Designing an antibody Fv against MDT-20

The target is Mediator of RNA polymerase II transcription subunit 20 (mdt-20) from Caenorhabditis briggsae.

Target sequence: MGVSWVFEAEQTAKSVERILEGIGAELMGQFQVDVIPYNPATPSTDYATNIVMHHSKCPQSTFSICPKTDFRVSPKAVCDRGFDLILGKLAGGLVIDNAGKIEINGNEYNIHSDWTVRVGTATQGTTVKGVVVEVEYDPTVIIVQCREMMAEFIKQVFNKYHETQPEIFKITEKPERYSTLDTMWQYLQIAAKLRKKT

Starting Fv, numbered sequentially along each chain: VH: EVQLVQSGAEVKKPGATVKISCKVSGYTFTDYYMNWVQQAPGKGLEWMGWVDPRDGETDYAEKFQGRVTITADTSTDTAYMELSSLRSEDTAVYYCARDREYWSDYFDYWGQGTTVTVSS VL: DIQMTQSPSSLSASVGDRVTITCKASQSIRSYVDWYQQKPGKAPKLLIYAASSLQSGVPSRFSGSGSGTDFTFTISSLQPEDIATYYCQQSYDTPYTFGGGTKVEIK

Predicted complex (target, then binder):
């Protein structure tokens, strides 16, 4: 679990994978991320949309975010794997919205042991919404130690794929350690945008 | 108080270009997508496209693809819709409308509308 | 594109009457339906979102229901200020599409 930079690719998943293979990346297996909205069961101002997420890298965890405008002010939690099942079964304020679910499925690659790159196709139901790439620098959880190196890696490998860095990378305050919730926030932002595309 | 204030009415000739502004206040401009909606006289509402003010990304309805450009200027909290190669059937009222994010794409606030008349 | 078929296209009712407007989606859109009121010469105003959730500041005589493909908008007791055209809209997938509208008049 290191620092990740997650972005939407303009290229196909296969094109991205060919780029990775061309620089000597080793296929390590498959990965999955899902982004599942839960909506209020009844009309009420007391409950907000809760986004429940899973990452196959963290098989014991369920991630929950009630997204606001900024990660820091968004209520969020890391729960054990049973949380989303319990939430869906308890009569209460939230109902799963399976039609709104975004699933990201793809392959995981390793490059020189320090880099893990995940390339996935995002779908909503049977509709392909886009291609998502996660670049993880494994050796650190401190953003300032790797931010510029990760930007250079992405520029070199993906040819200026993203000119705008993730919001977490723009924080100038003395940041806390990077956590998996920071990665899941990036997936949430991308899923929310991909859902709005034709 | 949330407000979306659009530029004034326009009269254009066929083949011309119109650019309508939508200045926002009362909320953080980058927190919401800005949409544009066309309403021809006596007709219903038709979605034209959106812009994400955070990064300038857009998506356009196929009917307007190639003629519409939607932009956002975060330094002035203003969205713009530019429609080129105007035709008489583009005579309409044009609305900006913000949508909430995170699986909540309803249009909770609208601009007052801008009438565009295209006549020879 | 998801087509929204709204009916009726117009109706007349007396003050105090119950008014019902329907929308049918060409495919399942779960609860991604919103309802707007548009008075002559004015911008649309959101009344109902997510099929049944009442927007802040909207009178409780307005309600919505439905899921999947069939949606209903109701005014429980029509008031004089409710003269308007009402539109449903799907917000499930782009392009976002509107119903054809229902013009409501007072007898």
């Amino acid at each position: 679990m290191g620092v990740s930079w997650v972005f939407e690719a303009e290229q196909t998943a296969k094109s991205v994978e060919r780029i990775l293979e061309g620089i000597g990346a080793e296929l390590m297996g498959q990965f999955q991320v899902d982004v599942i909205p839960y909506n209020p069961a009844t009309p009420s101002t007391d409950y907000a949309t809760n986004i429940v997420m899973h990452h196959s890298k963290c098989p014991q965890s369920t991630f929950s975010i009630c997204p606001k405008t900024d990660f820091r002010v968004s209520p969020k939690a890391v729960c054990d794997r049973g949380f989303d099942l319990i939430l869906g079964k308890l009569a209460g304020g939230l109902v799963i919205d399976n039609a709104g679910k975004i699933e990201i499925n793809g392959n995981e690659y390793n490059i020189h042991s320090d880099w893990t790159v995940r390339v996935g196709t995002a779908t909503q139901g049977t509709t392909v919404k886009g291609v998502v790439v996660e670049v993880e620098y494994d050796p650190t959880v401190i953003i300032v130690q790797c931010r510029e190196m990760m930007a250079e890696f992405i520029k070199q490998v993906f040819n200026k794929y993203h000119e705008t860095q993730p919001e977490i990378f723009k924080i100038t305050e003395k940041p806390e350690r990077y956590s998996t919730l920071d990665t899941m926030w990036q997936y949430l932002q991308i899923a929310a945008k991909l859902r709005k595309k034709t | 108080e949330v407000q979306l204030v659009q530029s004034g009415a326009e009269v254009k000739k066929p083949g011309a270009t119109v650019k309508i502004s939508c200045k926002v206040s009362g909320y953080t401009f980058t927190d919401y997508y800005m949409n544009w909606v066309q309403q021809a006289p006596g007709k219903g509402l038709e979605w034209m496209g959106w812009v994400d003010p955070r990064d300038g990304e857009t998506d356009y309805a196929e009917k307007f693809q190639g003629r519409v450009t939607i932009t956002a200027d975060t330094s002035t909290d203003t969205a713009y819709m530019e429609l080129s190669s105007l035709r008489s059937e583009d005579t309409a009222v044009y609305y900006c409308a913000r949508d909430r994010e995170y699986w909540s794409d309803y249009f909770d606030y609208w601009g007052q509308g801008t009438t565009v008349t295209v006549s020879s | 594109d998801i087509q929204m078929t709204q009916s009726p296209s117009s109706l007349s009712a007396s003050v105090g009457d119950r008014v019902t407007i329907t929308c049918k989606a060409s495919q399942s859109i779960r609860s991604y339906v919103d309802w707007y009121q548009q008075k002559p010469g004015k911008a649309p105003k959101l009344l109902i979102y997510a099929a049944s959730s009442l927007q802040s500041g909207v009178p409780s005589r307005f309600s919505g229901s439905g899921s999947g493909t069939d949606f209903t908008f109701t005014i429980s007791s029509l008031q004089p200020e409710d003269i308007a055209t009402y539109y449903c809209q799907q917000s499930y997938d782009t392009p976002y599409t509107f119903g054809g509208g229902t013009k409501v008049e007072i007898k």

Every structure here, and every gain, loss or lack of change in binding, is computed rather than measured.

1. Mutating heavy-chain Arg54 to Leu and Asp59 to Leu is predicted to make the Fv a far looser binder than the starting design. Arg54 only grazes target Gln189, whereas Asp59 rests against target Thr198 and hydrogen-bonds to it, which a leucine side chain cannot do. Asp59 is therefore the likelier loss, but the mutations come together and the variant cannot be placed reliably. The starting Fv remains the working design.

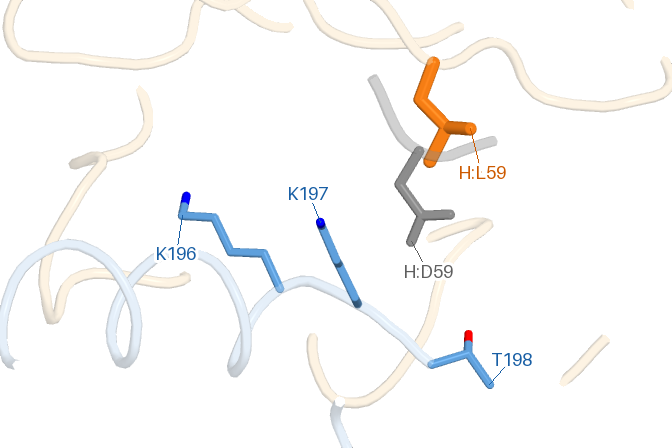
Heavy-chain Asp59 to Leu, with the old side chain in gray, the new one in orange, and target Lys196, Lys197 and Thr198 in blue. Each close-up shows one of several predicted models, with close polar atoms joined by dashes; the description keeps to bonds found in a majority of the models.

2. This round models heavy-chain Tyr102 to Met with light-chain Tyr32 to Leu, and the pair appears to impair predicted binding severely. Tyr102 lies against target Pro67, Leu188, Gln189 and Ala192 and hydrogen-bonds to Gln189, while Tyr32 touches and hydrogen-bonds to target Asp97. Neither replacement has a ring or a hydroxyl, a plausible cause, though there is no trustworthy structure to inspect. Both are dropped.

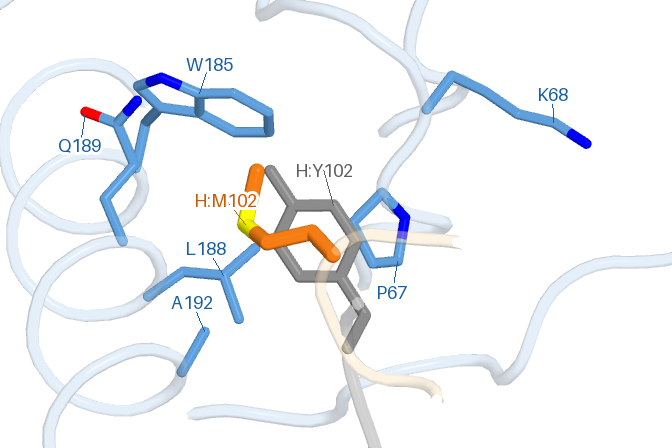
Heavy-chain Tyr102 to Met, with target Pro67, Leu188, Gln189 and Ala192.

3. Following light-chain Arg30 to Ser and Ala50 to Tyr, the complex shows improved predicted binding. Position 30 gives up a salt bridge to target Asp97 and a hydrogen bond to the target Ile96 backbone. Tyr50 reaches target Asn39, which alanine does not, and hydrogen-bonds to it, while light-chain Tyr92 gains a hydrogen bond to the target Ala99 backbone. Either mutation could be responsible, and both enter the working design.

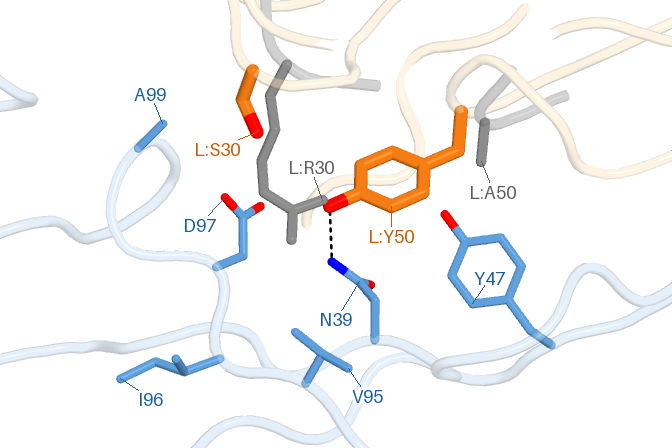
Light-chain Arg30 to Ser and Ala50 to Tyr, with target Asn39, Ile96, Asp97 and Ala99.

4. Light-chain Tyr96 to Met makes essentially no difference to predicted binding. The tyrosine's hydrogen bond to target Lys196 disappears, and methionine finds no lasting partner. That bond seems dispensable, perhaps because heavy-chain Asp99 and Asp105 also hold this lysine. The working design keeps Tyr96.

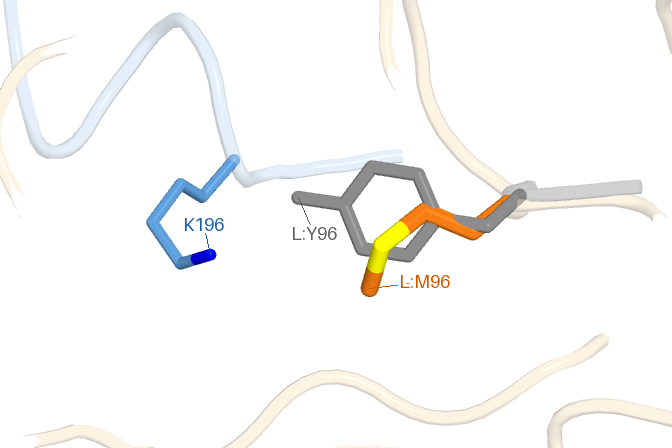
Light-chain Tyr96 to Met, with target Lys196.

5. Should the binder carry heavy-chain Asp31 to Tyr and Glu101 to Tyr, plus light-chain Tyr50 to Ala, its affinity is expected to hold steady. Tyr31 keeps the contact with target Thr69 and adds a hydrogen bond to target Asp70, Tyr101 only skims the surface, and Ala50 loses target Asn39. Gains and losses may cancel, or each may be small. None is kept.

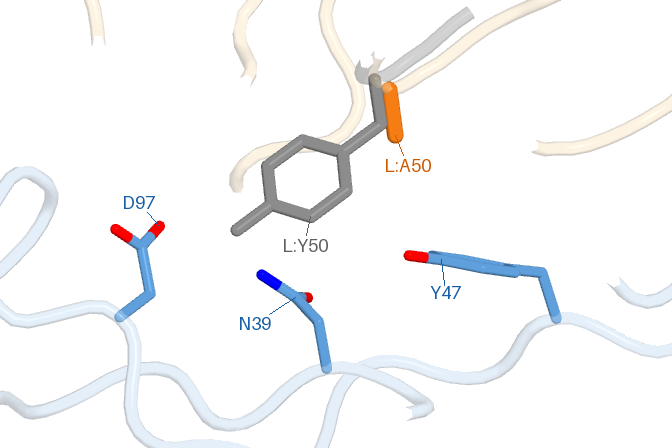
Light-chain Tyr50 to Ala, with target Asn39, Tyr47 and Asp97.

6. Heavy-chain Glu101 to Pro, with light-chain Tyr50 to Ala and Tyr92 to Trp, appears to have no net effect on modeled binding. Pro101 hardly meets the target, and the contact with target Asn39 is again lost. Trp92 forfeits the hydrogen bond to target Ala99 but still covers that residue and target Gln124, suggesting that another large aromatic can serve here. The working design is unchanged.

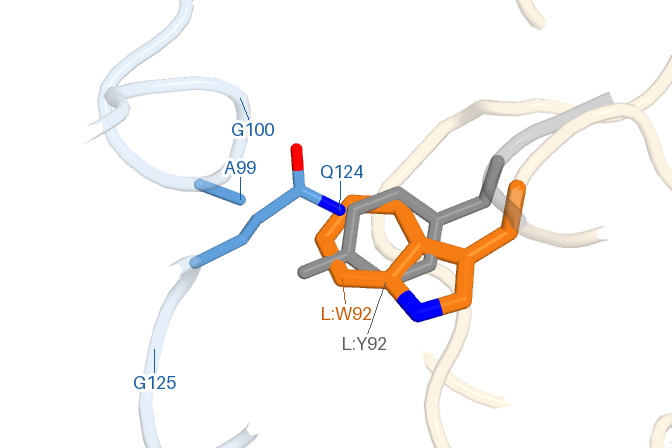
Light-chain Tyr92 to Trp, with target Ala99, Gly100, Gln124 and Gly125.

7. Heavy-chain Asp52 to Glu and Asp105 to Gln are predicted to give a far looser binder than the working design. Glu52 keeps the salt bridge to target Lys193 but no longer packs against it. Neutral Gln105 trades salt bridges with target Arg195 and Lys196 for a hydrogen bond to the Arg195 backbone, and heavy-chain Trp103 loses target Gly100 and Leu188. Removing a charge beside this basic helix is a likely cause, although neither mutation is tested alone. Both are dropped.

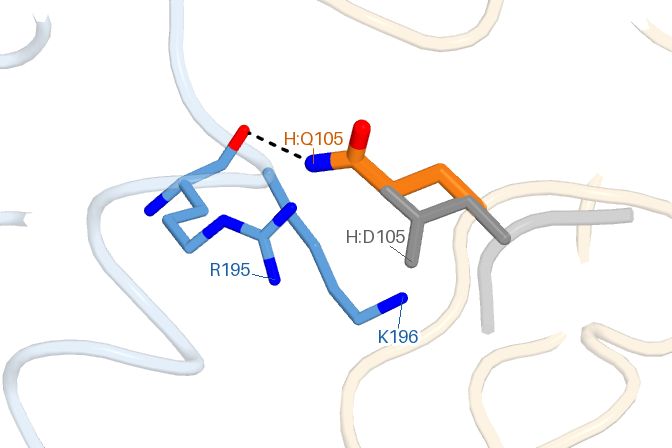
Heavy-chain Asp105 to Gln, with target Arg195 and Lys196.

8. Modeled here are heavy-chain Glu101 to Thr and light-chain Tyr50 to Ala, which appear to enhance predicted binding slightly. Neither residue at position 101 touches the target steadily, and Ala50 gives up target Asn39, so the contacts do not explain the gain. Since Tyr50 seems expendable, light-chain Ser30 may have mattered more in round 3. Both mutations are carried forward.

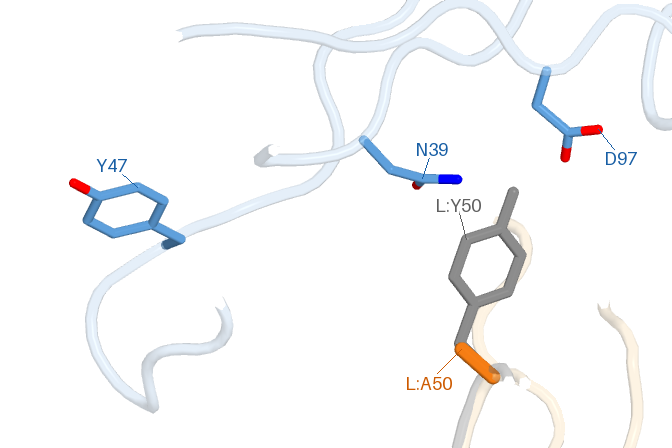
Light-chain Tyr50 to Ala, with target Asn39, Tyr47 and Asp97.

9. Following light-chain Tyr92 to Val, the complex shows greatly impaired predicted binding. Tyrosine lies across target Ala99 and Gln124 and hydrogen-bonds to both, whereas the short, branched valine scarcely reaches them. Tryptophan was tolerated in round 6 without the Ala99 hydrogen bond, so broad aromatic packing is probably what counts. Tyr92 stays.

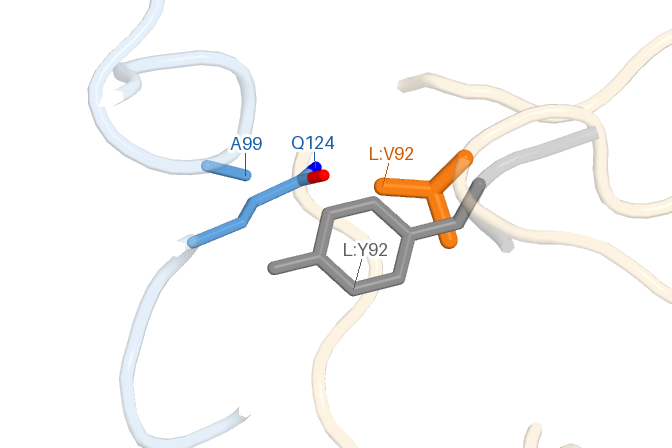
Light-chain Tyr92 to Val, with target Ala99 and Gln124.

10. Heavy-chain Tyr106 to Trp is predicted to improve binding slightly. The tyrosine has no consistent target contact, but the larger indole reaches target Tyr47, and light-chain Tyr49 now settles against that ring too. The benefit plausibly comes from this small aromatic cluster. Trp106 joins the working design.

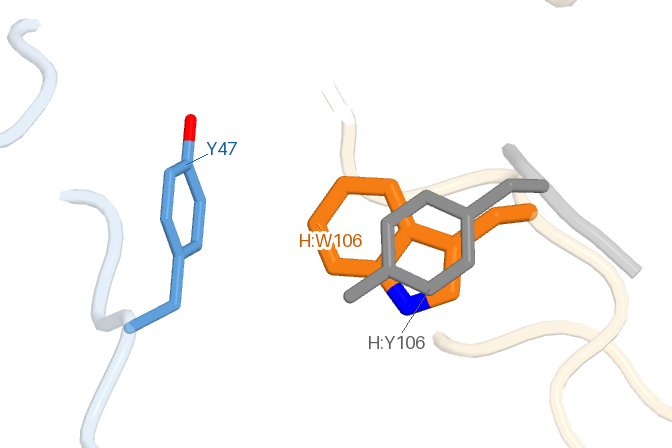
Heavy-chain Tyr106 to Trp, with target Tyr47.

11. Should the binder carry heavy-chain Thr101 to Pro, its computed affinity stays about level. Threonine makes no stable target contact, and proline merely brushes target Ala192 and Lys196. This side chain seems to contribute little directly, and the loop apparently accepts proline's restricted backbone. Thr101 is retained.

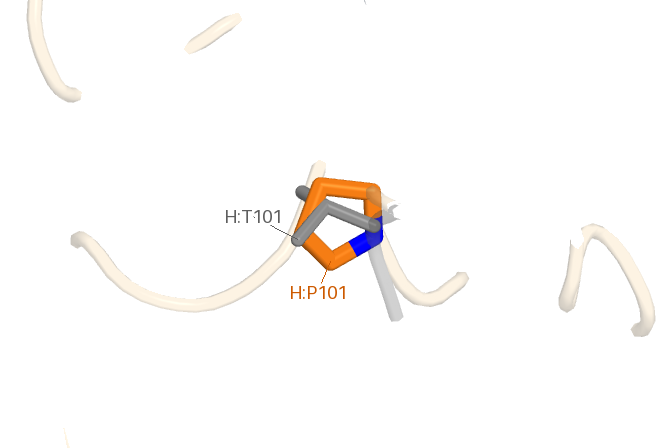
Close-up of heavy-chain Thr101 to Pro.

12. Heavy-chain Thr101 to Pro, Ser104 to Tyr and Trp106 to Tyr together appear to impair modeled binding. Where serine only grazed the target, Tyr104 hydrogen-bonds to target Asn39 and Asp97 and presses against target Thr49. However, position 106 and light-chain Tyr49 both lose target Tyr47. Proline alone was neutral, so suspicion falls on the broken aromatic cluster, the bulk at 104, or both. New hydrogen bonds do not guarantee a better design, and none of these mutations is kept.

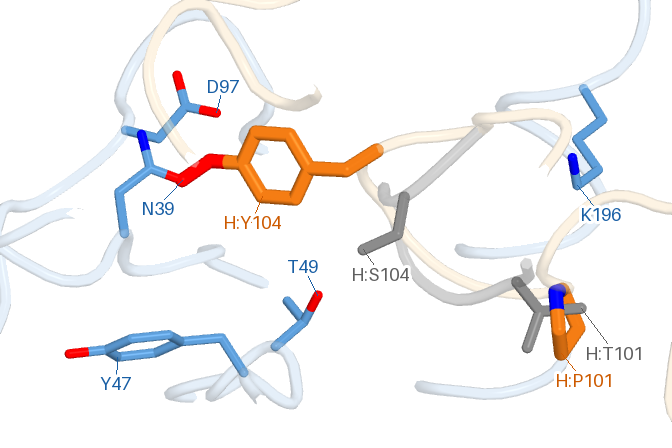
Heavy-chain Ser104 to Tyr and Thr101 to Pro, with target Asn39, Tyr47, Thr49, Asp97 and Lys196.

13. Heavy-chain Glu57 to Gln and Ser104 to Lys are predicted to make the binder neither tighter nor looser. Gln57 removes a negative charge near target Glu8, but exchanges salt bridges to target Lys193 and Lys197 for a hydrogen bond to Lys197. Lys104 stretches along target Tyr47, Ala48 and Thr49, hydrogen-bonding to the Tyr47 backbone. These effects may offset one another, and the working design stands.

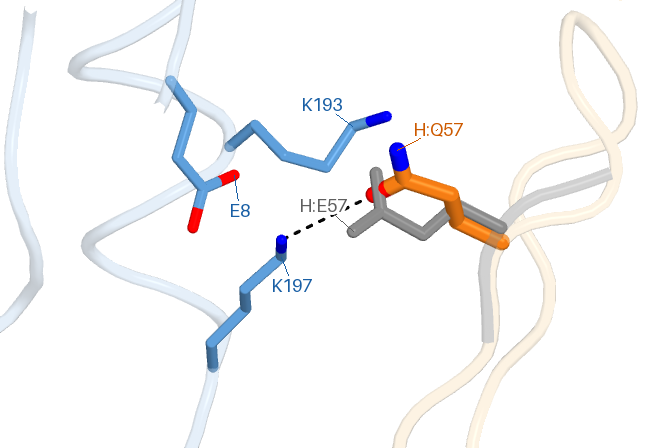
Heavy-chain Glu57 to Gln, with target Glu8, Lys193 and Lys197.

14. The mutation modeled here is light-chain Tyr32 to His, and it appears to impair predicted binding. Like tyrosine, histidine touches and hydrogen-bonds to target Asp97, so its own contacts do not explain the decline. The smaller ring may support its neighbors less well, since light-chain Tyr92 swaps packing against target Gln124 for a hydrogen bond. Tyr32 is kept.

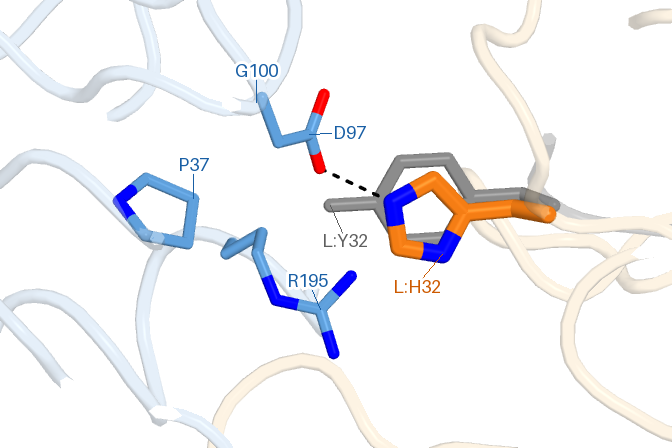
Light-chain Tyr32 to His, with target Pro37, Asp97, Gly100 and Arg195.

The best design overall comes from round 10. It differs from the start by light-chain Arg30 to Ser and heavy-chain Glu101 to Thr and Tyr106 to Trp. It is predicted to bind far better, through a confidently modeled interface.

Final sequence: VH: EVQLVQSGAEVKKPGATVKISCKVSGYTFTDYYMNWVQQAPGKGLEWMGWVDPRDGETDYAEKFQGRVTITADTSTDTAYMELSSLRSEDTAVYYCARDRTYWSDWFDYWGQGTTVTVSS VL: DIQMTQSPSSLSASVGDRVTITCKASQSISSYVDWYQQKPGKAPKLLIYAASSLQSGVPSRFSGSGSGTDFTFTISSLQPEDIATYYCQQSYDTPYTFGGGTKVEIK

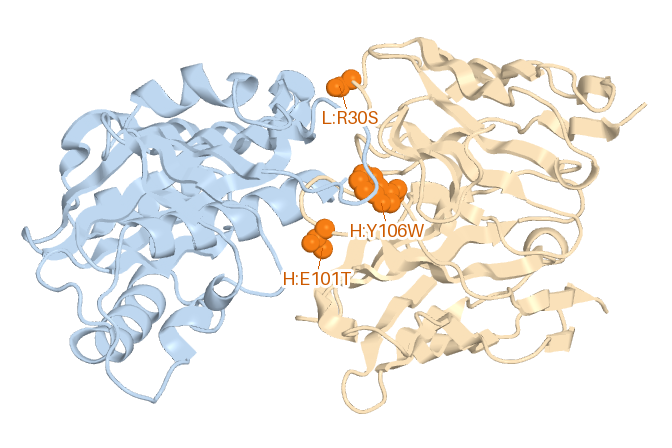
The final complex, with the target in pale blue, the binder in pale orange, and side chains that differ from the start as orange spheres.

The predictions favor a binder that meets target Lys193, Arg195, Lys196 and Lys197 with acidic side chains, here heavy-chain Asp52, Asp55, Glu57, Asp99 and Asp105, while heavy-chain Asp59 hydrogen-bonds to target Thr198. Large aromatics supply much of the packing. Heavy-chain Tyr102 and Trp103 lie against the target helix around Leu188 and Ala192, and Trp103 also reaches target Val35, Pro37 and Ile51. The case for heavy-chain Asp55, Asp99 and Trp103 rests on contacts alone, as they are never mutated.

The predictions also favor tryptophan at heavy-chain 106 against target Tyr47, a large aromatic at light-chain 92 over target Ala99 and Gln124, and tyrosine at light-chain 32 beside target Asp97, probably with a small polar residue at light-chain 30. Heavy-chain 101 and light-chain 50 and 96 look more forgiving. The models argue against shrinking light-chain Tyr32 or Tyr92 and, on the evidence of paired mutations only, against replacing heavy-chain Tyr102 or removing the charge from heavy-chain Asp59 or Asp105.